# Tuning a minibinder's interface with a pyridoxamine 5'-phosphate oxidase domain protein

The target was a pyridoxamine 5'-phosphate oxidase N-terminal domain-containing protein: MELAQAVDFARNHRRSVLTTIRRNGRPQLSNVLHVIGSDGRIRISLTADRAKYHNLVREPWAAIHVTREDFFAYAVVEAIASVTPVAADPHDETVEALVDYYRAANGEHPDWDDYRRAMVADRRALALLTPTHAYGML

The starting design was an 83-residue minibinder: SSKFAKALVADIDANAKELSDQEAGAKLFFSAEDHPDEMPEVLAGLEEVAANANPANRPKVEKWIEILKILIENHGKDDRGPV

Predicted complex (target, then binder):
């Protein structure tokens, strides 16, 4: 499967299962809402207390599994993750990236000041996954 | 803040006829992740929407209420381990 084809499919289907690698080498899987930016990187919002955060910081290999609602088309996109610093100030670069993520996923937030404060309070970061390989059935 | 909860309830109410279960579920999932403390207010608001809904929309809103209850119950429990 062509990597660009899989990324395009994932751009149009925002619900995925993220796979990260545990200390023992076994997978850890979780449901996520992803956003693919114009740079082709997969963005996932996460808090610093989550298993996926710790796993990606330790071992940056990741994959997302994206399936069409009818189950008869799917893509797996393998990637290398870069995780932003944890949000520390409502106007830091992490929070700016999270605002861009939210806007791309949902449009305008009804109270951006409240959103920014929540990102800091939640100890939230953004994972940026650079696609490397893809496989599946489209 | 109650601004987010009120806005979300109003958005779902206004679009209930056209929203799919997948779209509504995604809105609730994302909201519960980003604004967990406001989800009880959203739940109460959706229960009011269901009580006042026409018969065509009531079953959909009731289903979305059940999804939100699951999201509230499980917030923070599903992904703390294993590492």
């Amino acid at each position: 499967m062509e990597l660009a084809q899989a990324v395009d499919f994932a751009r149009n289907h925002r619900r995925s299962v993220l796979t990260t690698i545990r200390r023992n080498g076994r997978p850890q899987l979780s449901n996520v809402l992803h956003v693919i930016g114009s740079d082709g990187r997969i963005r996932i919002s996460l808090t610093a207390d989550r298993a996926k955060y710790h796993n990606l910081v330790r071992e940056p290999w990741a994959a997302i599994h994206v399936t069409r609602e009818d189950f008869f088309a799917y893509a797996v996109v393998e990637a290398i993750a870069s995780v932003t610093p944890v949000a520390a100030d409502p106007h830091d670069e992490t929070v700016e990236a999270l605002v861009d993520y939210y806007r791309a996923a949902n449009g305008e937030h009804p109270d951006w000041d409240d959103y920014r404060r929540a990102m800091v309070a939640d100890r939230r970061a953004l994972a940026l996954l650079t696609p490397t390989h893809a496989y599946g059935m489209l | 803040s109650s601004k987010f909860a009120k806005a979300l309830v109003a958005d779902i109410d206004a679009n209930a006829k056209e929203l799919s279960d997948q779209e509504a579920g995604a809105k609730l999932f994302f909201s519960a992740e980003d604004h967990p403390d406001e989800m009880p207010e959203v739940l109460a608001g959706l229960e009011e929407v269901a009580a006042n809904a026409n018969p065509a929309n009531r079953p959909k809103v009731e289903k979305w209420i059940e999804i939100l209850k699951i999201l509230i119950e499980n917030h923070g429990k599903d992904d703390r381990g294993p590492v």

The target's site combined nonpolar and aromatic side chains (Leu33, Tyr101, Tyr102, Tyr115, Met119) with basic ones (Arg15, Arg50, Lys52, Arg124), acidic ones (Asp111, Asp114) and hydrogen-bonding partners such as Ser45 and His109. All structures and outcomes here were predicted by computation, and none was tested experimentally.

Each step made substitutions in the binder and compared the variant with the parent, the best design up to that point.

## 1. p.Lys3His/p.His35Thr

Consider p.Lys3His/p.His35Thr, which worsened predicted binding. The substitutions lay in the binder's first helix and a loop. Neither design could be placed reliably on the target, so contacts offered no explanation.

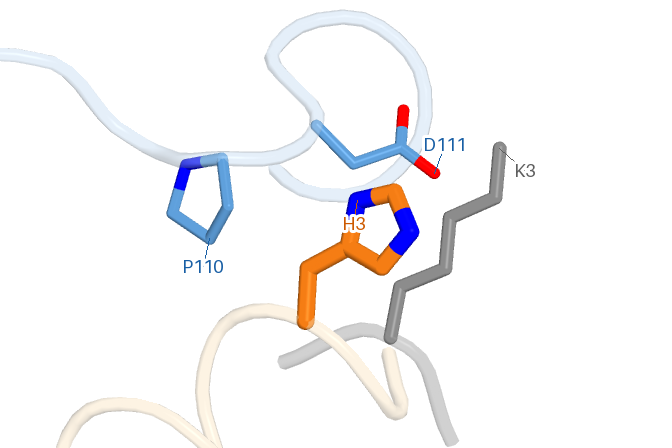
Binder p.Lys3His is shown with the old side chain in gray, the new one in orange, and target Pro110 and Asp111 in blue. The close-ups each come from a single predicted structure, whose polar contacts are dashed; the description keeps to bonds found in a majority of the models.

## 2. p.Ser1His/p.Val83Glu

The p.Ser1His/p.Val83Glu substitutions compromised predicted affinity. They altered both ends of the binder, but its position on the target remained uncertain and neither end could be blamed.

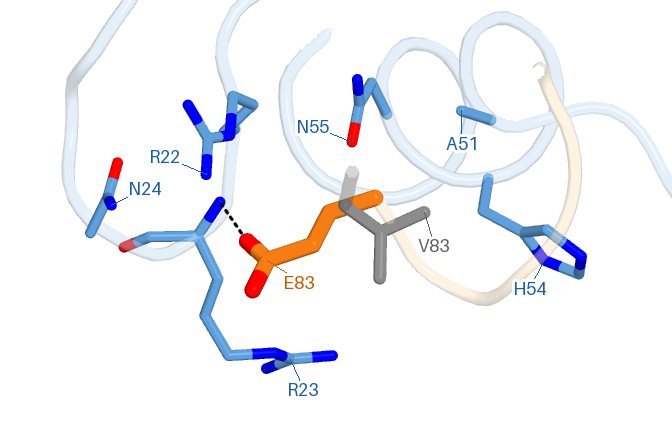
Binder p.Val83Glu is shown with target Arg22, Ala51 and His54.

## 3. p.Ala7Trp/p.Phe29Val

For p.Ala7Trp/p.Phe29Val, modelled binding was about steady. The binder's first helix gained an aromatic ring and its second lost one, still without a dependable binding geometry. The starting design remained the parent.

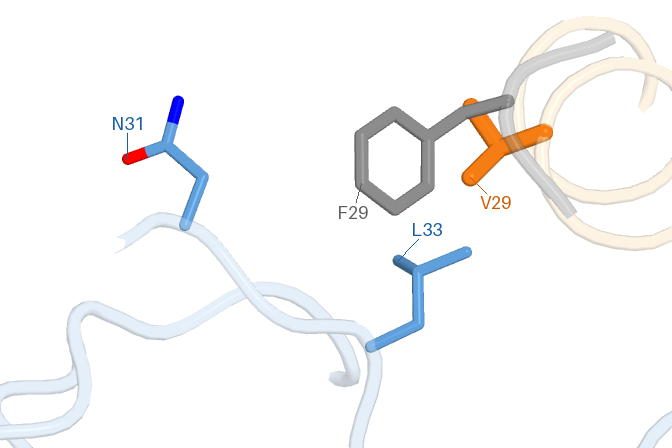
Binder p.Phe29Val appears beside target Asn31 and Leu33.

## 4. p.Ser1Asn/p.Glu33Leu

With p.Ser1Asn/p.Glu33Leu, the computed interface was worse than the parent's. Besides altering the binder's first residue, this pair made an acidic position in its second helix nonpolar. Both complexes were too uncertain to interpret.

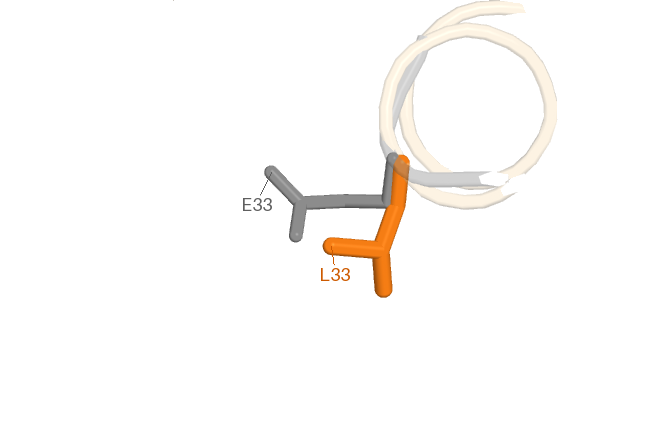
Binder p.Glu33Leu is shown with the old binder laid onto the new pose and no target residue close enough to draw.

## 5. p.Asp34His

The p.Asp34His variant was predicted to gain a great deal of affinity, and it became the parent. The binder now had a well-defined position, in which His34, on its second helix, hydrogen-bonded to target Ser45 and rested against target Tyr115, Met119 and Arg124.

Histidine offers both a flat ring for packing and nitrogens for hydrogen bonding. That combination probably suited this partly nonpolar surface better than aspartate, whose charge is costly to remove from water.

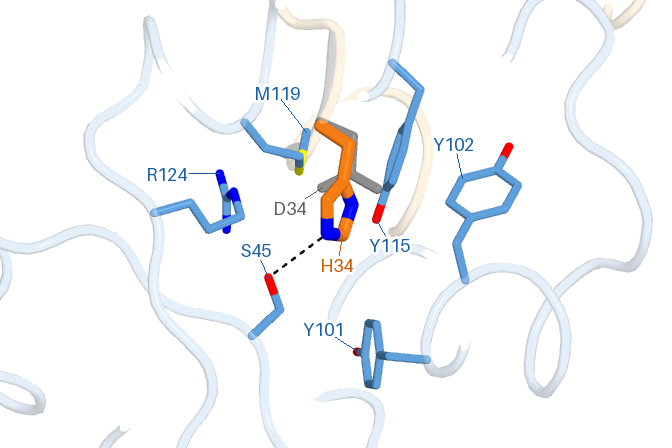
Binder p.Asp34His is shown among target Ser45, Tyr115, Met119 and Arg124.

## 6. p.Asp79Ala

Consider p.Asp79Ala, which weakened modelled binding. The binder's loop residue Asp79 had formed a salt bridge with target Lys52 and hydrogen bonds to target Gln28 and the backbone of Ala51 and Lys52. Alanine only grazed this region, suggesting that the carboxylate had helped anchor the loop.

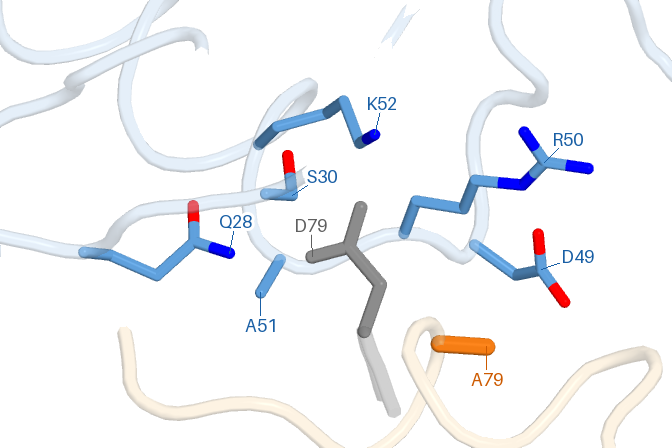
Binder p.Asp79Ala appears with target Gln28, Arg50, Ala51 and Lys52.

## 7. p.Glu38Lys/p.Pro82Ala

The p.Glu38Lys/p.Pro82Ala substitutions boosted predicted affinity and were carried forward. In the binder's third helix, Glu38 had sat near the similarly charged target Asp114, whereas lysine formed a salt bridge with it.

In the binder's tail, Pro82 had only brushed target Arg22. Alanine settled against target Gln28 and made a backbone hydrogen bond to target Asn55. Charge pairing, a better-seated tail or both could have supplied the gain.

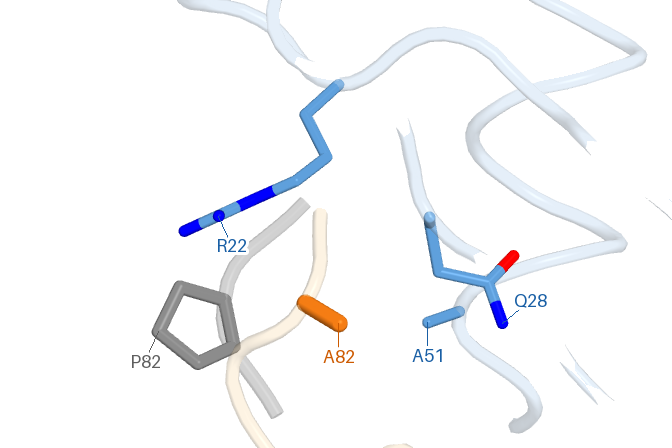
Binder p.Pro82Ala is shown with target Arg22, Gln28 and Ala51.

## 8. p.Lys3Arg/p.Phe29Arg

For p.Lys3Arg/p.Phe29Arg, computed binding was far lower. Binder Arg3 added a salt bridge to target Asp111, but Arg29 found no stable partner where phenylalanine had covered target Asn31, Val32 and Leu33. The lost packing probably outweighed the new charge pair, although neither substitution was tried alone.

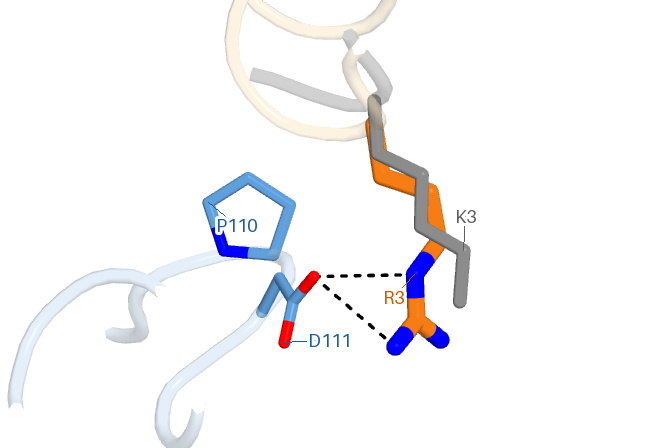
Binder p.Lys3Arg appears beside target Pro110 and Asp111.

## 9. p.His35Gln/p.Asp79Ser

With p.His35Gln/p.Asp79Ser, the predicted interface was poorer than the parent's. Binder Gln35 kept the hydrogen bond to target His109 but lost histidine's packing against target Tyr115. Binder Ser79 gave up a salt bridge to target Arg50 and a hydrogen bond to the target's Ala51 backbone. Either substitution could have been responsible.

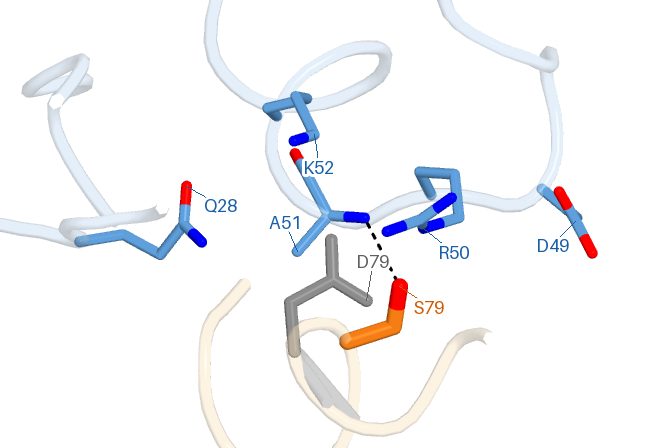
Binder p.Asp79Ser is shown with target Arg50, Ala51 and Lys52.

## 10. p.Asp79Glu/p.Val83Glu

The p.Asp79Glu/p.Val83Glu variant was predicted to lose much affinity. Binder Glu79 still bonded to the target backbone, with its salt bridge moved from target Arg50 to Lys52, and binder Glu83 added a hydrogen bond to target His54. These seemingly favorable contacts did not explain the drop.

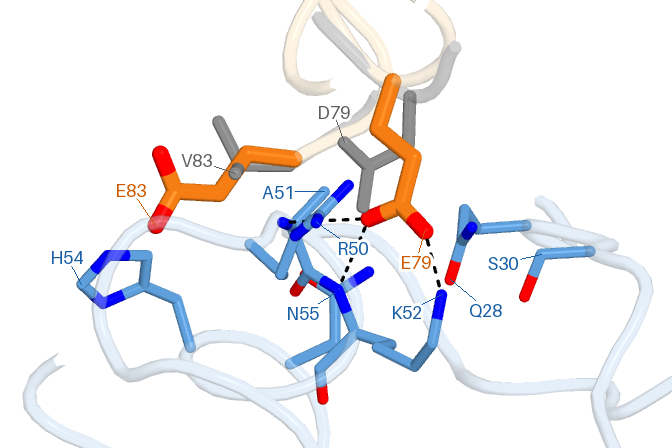
Binder p.Asp79Glu/p.Val83Glu appears with target Arg50, Ala51, Lys52 and His54.

## 11. p.Val83His

Consider p.Val83His, which sharply worsened predicted binding. The binder's terminal valine had leaned on target Ala51. Histidine kept that contact and also reached target His54 and the backbone of target Arg23, so the added contacts were a poor guide. A compact nonpolar residue may have fitted best, as both variants carrying glutamate here had also fared worse.

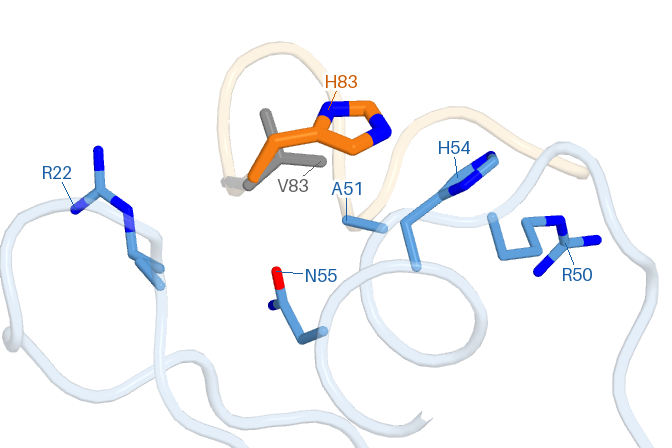
Binder p.Val83His is shown with target Arg22, Ala51 and His54.

## 12. p.His35Glu

The p.His35Glu substitution compromised modelled affinity. Glutamate still hydrogen-bonded to target His109, but it left target Tyr115 and brought a negative charge near target Asp114. The neighboring binder His34 also lost its bond to target Ser45. The Gln35 variant had lost the same Tyr115 and Ser45 contacts, suggesting that the ring mattered as well as the charge.

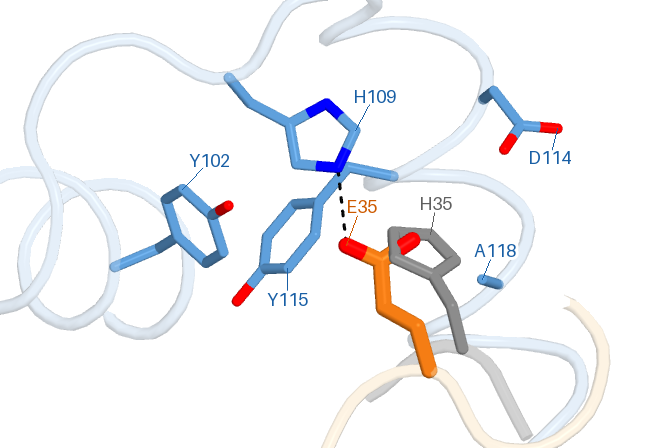
Binder p.His35Glu appears with target His109, Asp114 and Tyr115.

## 13. p.Lys3Leu/p.Phe30Ala

For p.Lys3Leu/p.Phe30Ala, expected binding was lower. Binder Leu3 lay against target Asp111, as lysine had. Binder Phe30, in the second helix, had nestled among target Leu33, Tyr101, Tyr102, Ala105 and Asn106, a patch that alanine scarcely reached. Losing this ring seemed the likelier cause.

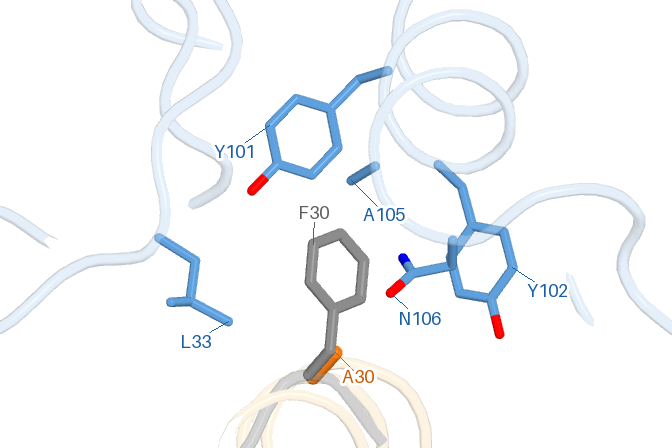
Binder p.Phe30Ala is shown among target Leu33, Tyr101, Tyr102 and Asn106.

## 14. p.Ala26Thr/p.Glu33Asp

With p.Ala26Thr/p.Glu33Asp, the computed interface was better than the parent's, and both second-helix substitutions were kept. Binder Ala26 had only skimmed the target, whereas threonine, with a hydroxyl and a methyl group, hydrogen-bonded to target Arg15 and packed against target Leu33.

Binder Asp33 retained the salt bridge and backbone hydrogen bond to target Arg124, while giving up packing there and a salt bridge to target Arg50. The new contacts pointed to threonine, but the pair's contributions were not separated.

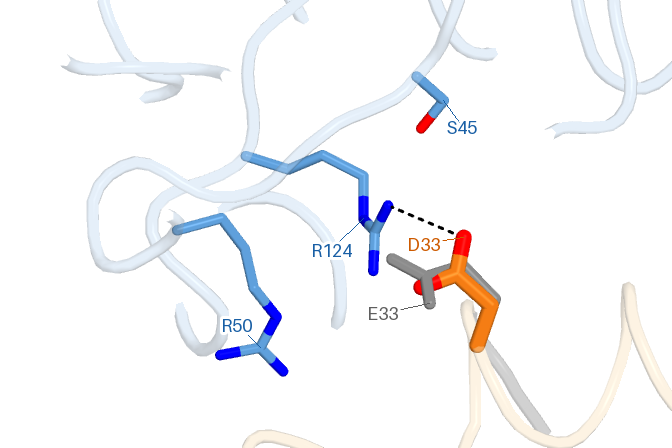
Binder p.Glu33Asp appears with target Ser45, Arg50 and Arg124.

## 15. p.His75Asn

The p.His75Asn variant was predicted to lose affinity. Neither residue made a lasting contact with the target from this binder loop, so direct contacts left the result unexplained.

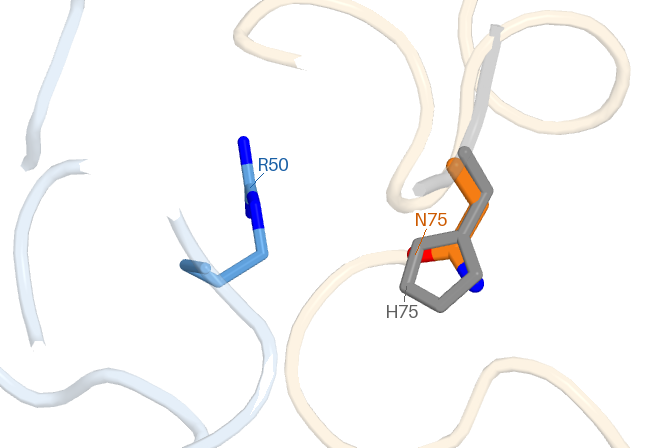
Binder p.His75Asn is shown with target Arg50.

## 16. p.Phe30Ala/p.Lys38Leu

Consider p.Phe30Ala/p.Lys38Leu, which weakened computed binding. Binder Ala30 again fell short of target Tyr101 and Tyr102, and Leu38 could not replace lysine's salt bridge to target Asp114. Both losses plausibly contributed.

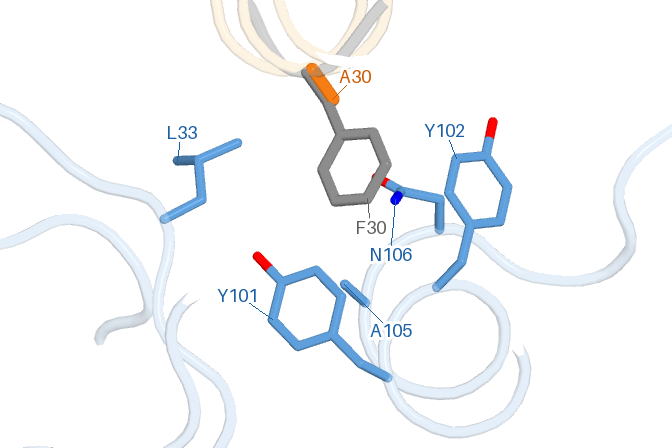
Binder p.Phe30Ala appears with target Leu33, Tyr101, Tyr102 and Ala105.

## 17. p.Asp79Leu/p.Ala82Gln

The p.Asp79Leu/p.Ala82Gln substitutions severely compromised predicted affinity. Binder Leu79 lay against target Asp49 and Arg50 but lacked aspartate's hydrogen bond to the target's Ala51 backbone. Binder Gln82 kept alanine's contacts and added a hydrogen bond to target Gln28. Given step 6, removing the aspartate was the more plausible cause.

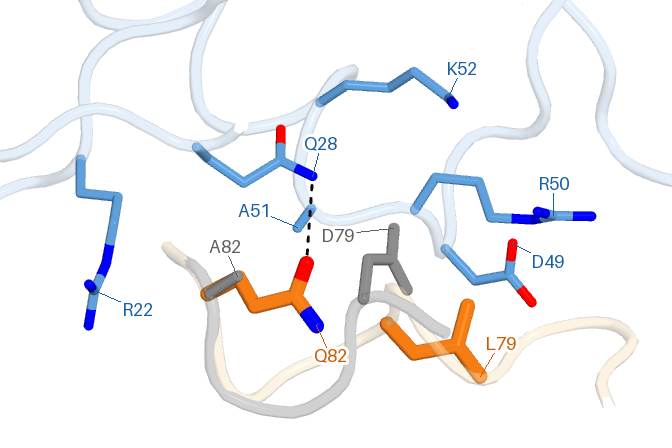
Binder p.Asp79Leu/p.Ala82Gln is shown with target Gln28, Asp49, Arg50 and Ala51.

## 18. p.Ala7Asp/p.Ala82Leu

For p.Ala7Asp/p.Ala82Leu, modelled binding was lower. Binder Leu82 added packing against target Arg22, but Asp7 hardly met target Pro110, where alanine had rested, and binder Lys3 lost contact with target Asp111. A carboxylate facing proline may have loosened the first helix's hold.

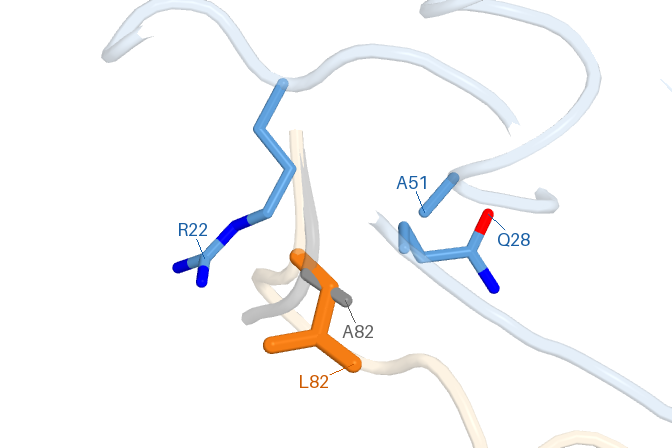
Binder p.Ala82Leu appears with target Arg22, Gln28 and Ala51.

## The resulting design and the target's preferences

The best design came from step 14 and carried p.Ala26Thr/p.Glu33Asp/p.Asp34His/p.Glu38Lys/p.Pro82Ala. Its predicted binding was far better than the starting design's, and its interface was modelled with confidence.

Its sequence was: SSKFAKALVADIDANAKELSDQEAGTKLFFSADHHPDKMPEVLAGLEEVAANANPANRPKVEKWIEILKILIENHGKDDRGAV

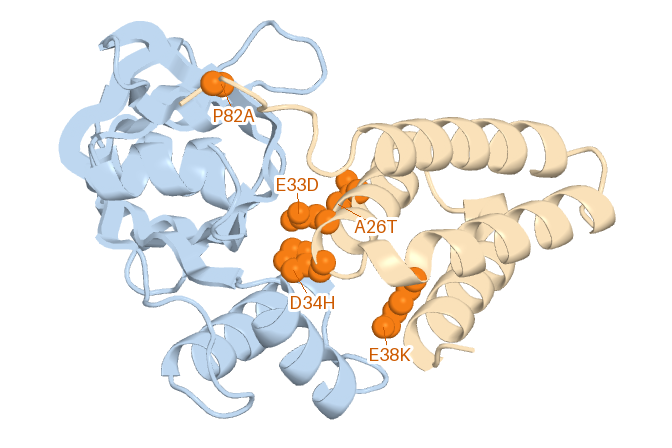
The whole complex is shown with the target in pale blue, the binder in pale orange, and side chains that differ from the start as orange spheres.

The predictions favored an interface centered on the binder's second helix. The clearest evidence was for His34, which bonded to target Ser45 and packed against target Met119 and Arg124. Paired substitutions also supported aromatic rings at binder positions 29 and 30, covering target Leu33 and the nearby tyrosines, although replacing Phe29 had shown no net cost before the binder had a defined position. Other pairs favored threonine at 26 for target Arg15, a short acid at 33 for target Arg124, and a positive charge at 38 for target Asp114.

In the binder's loops, the predictions favored histidine at 35 between target His109 and Tyr115, aspartate at 79 against the target's Ala51 backbone, and the compact Ala82 and Val83 against target Gln28 and Ala51. Histidine was also preferred to asparagine at 75, for no evident reason.

The predictions argued against placing acids near target Asp114, stripping rings from the central helix, or replacing binder Asp79, even with glutamate. They also discouraged enlarging the binder's last two residues to reach more of the target, since the variants that gained contacts this way all lost predicted affinity.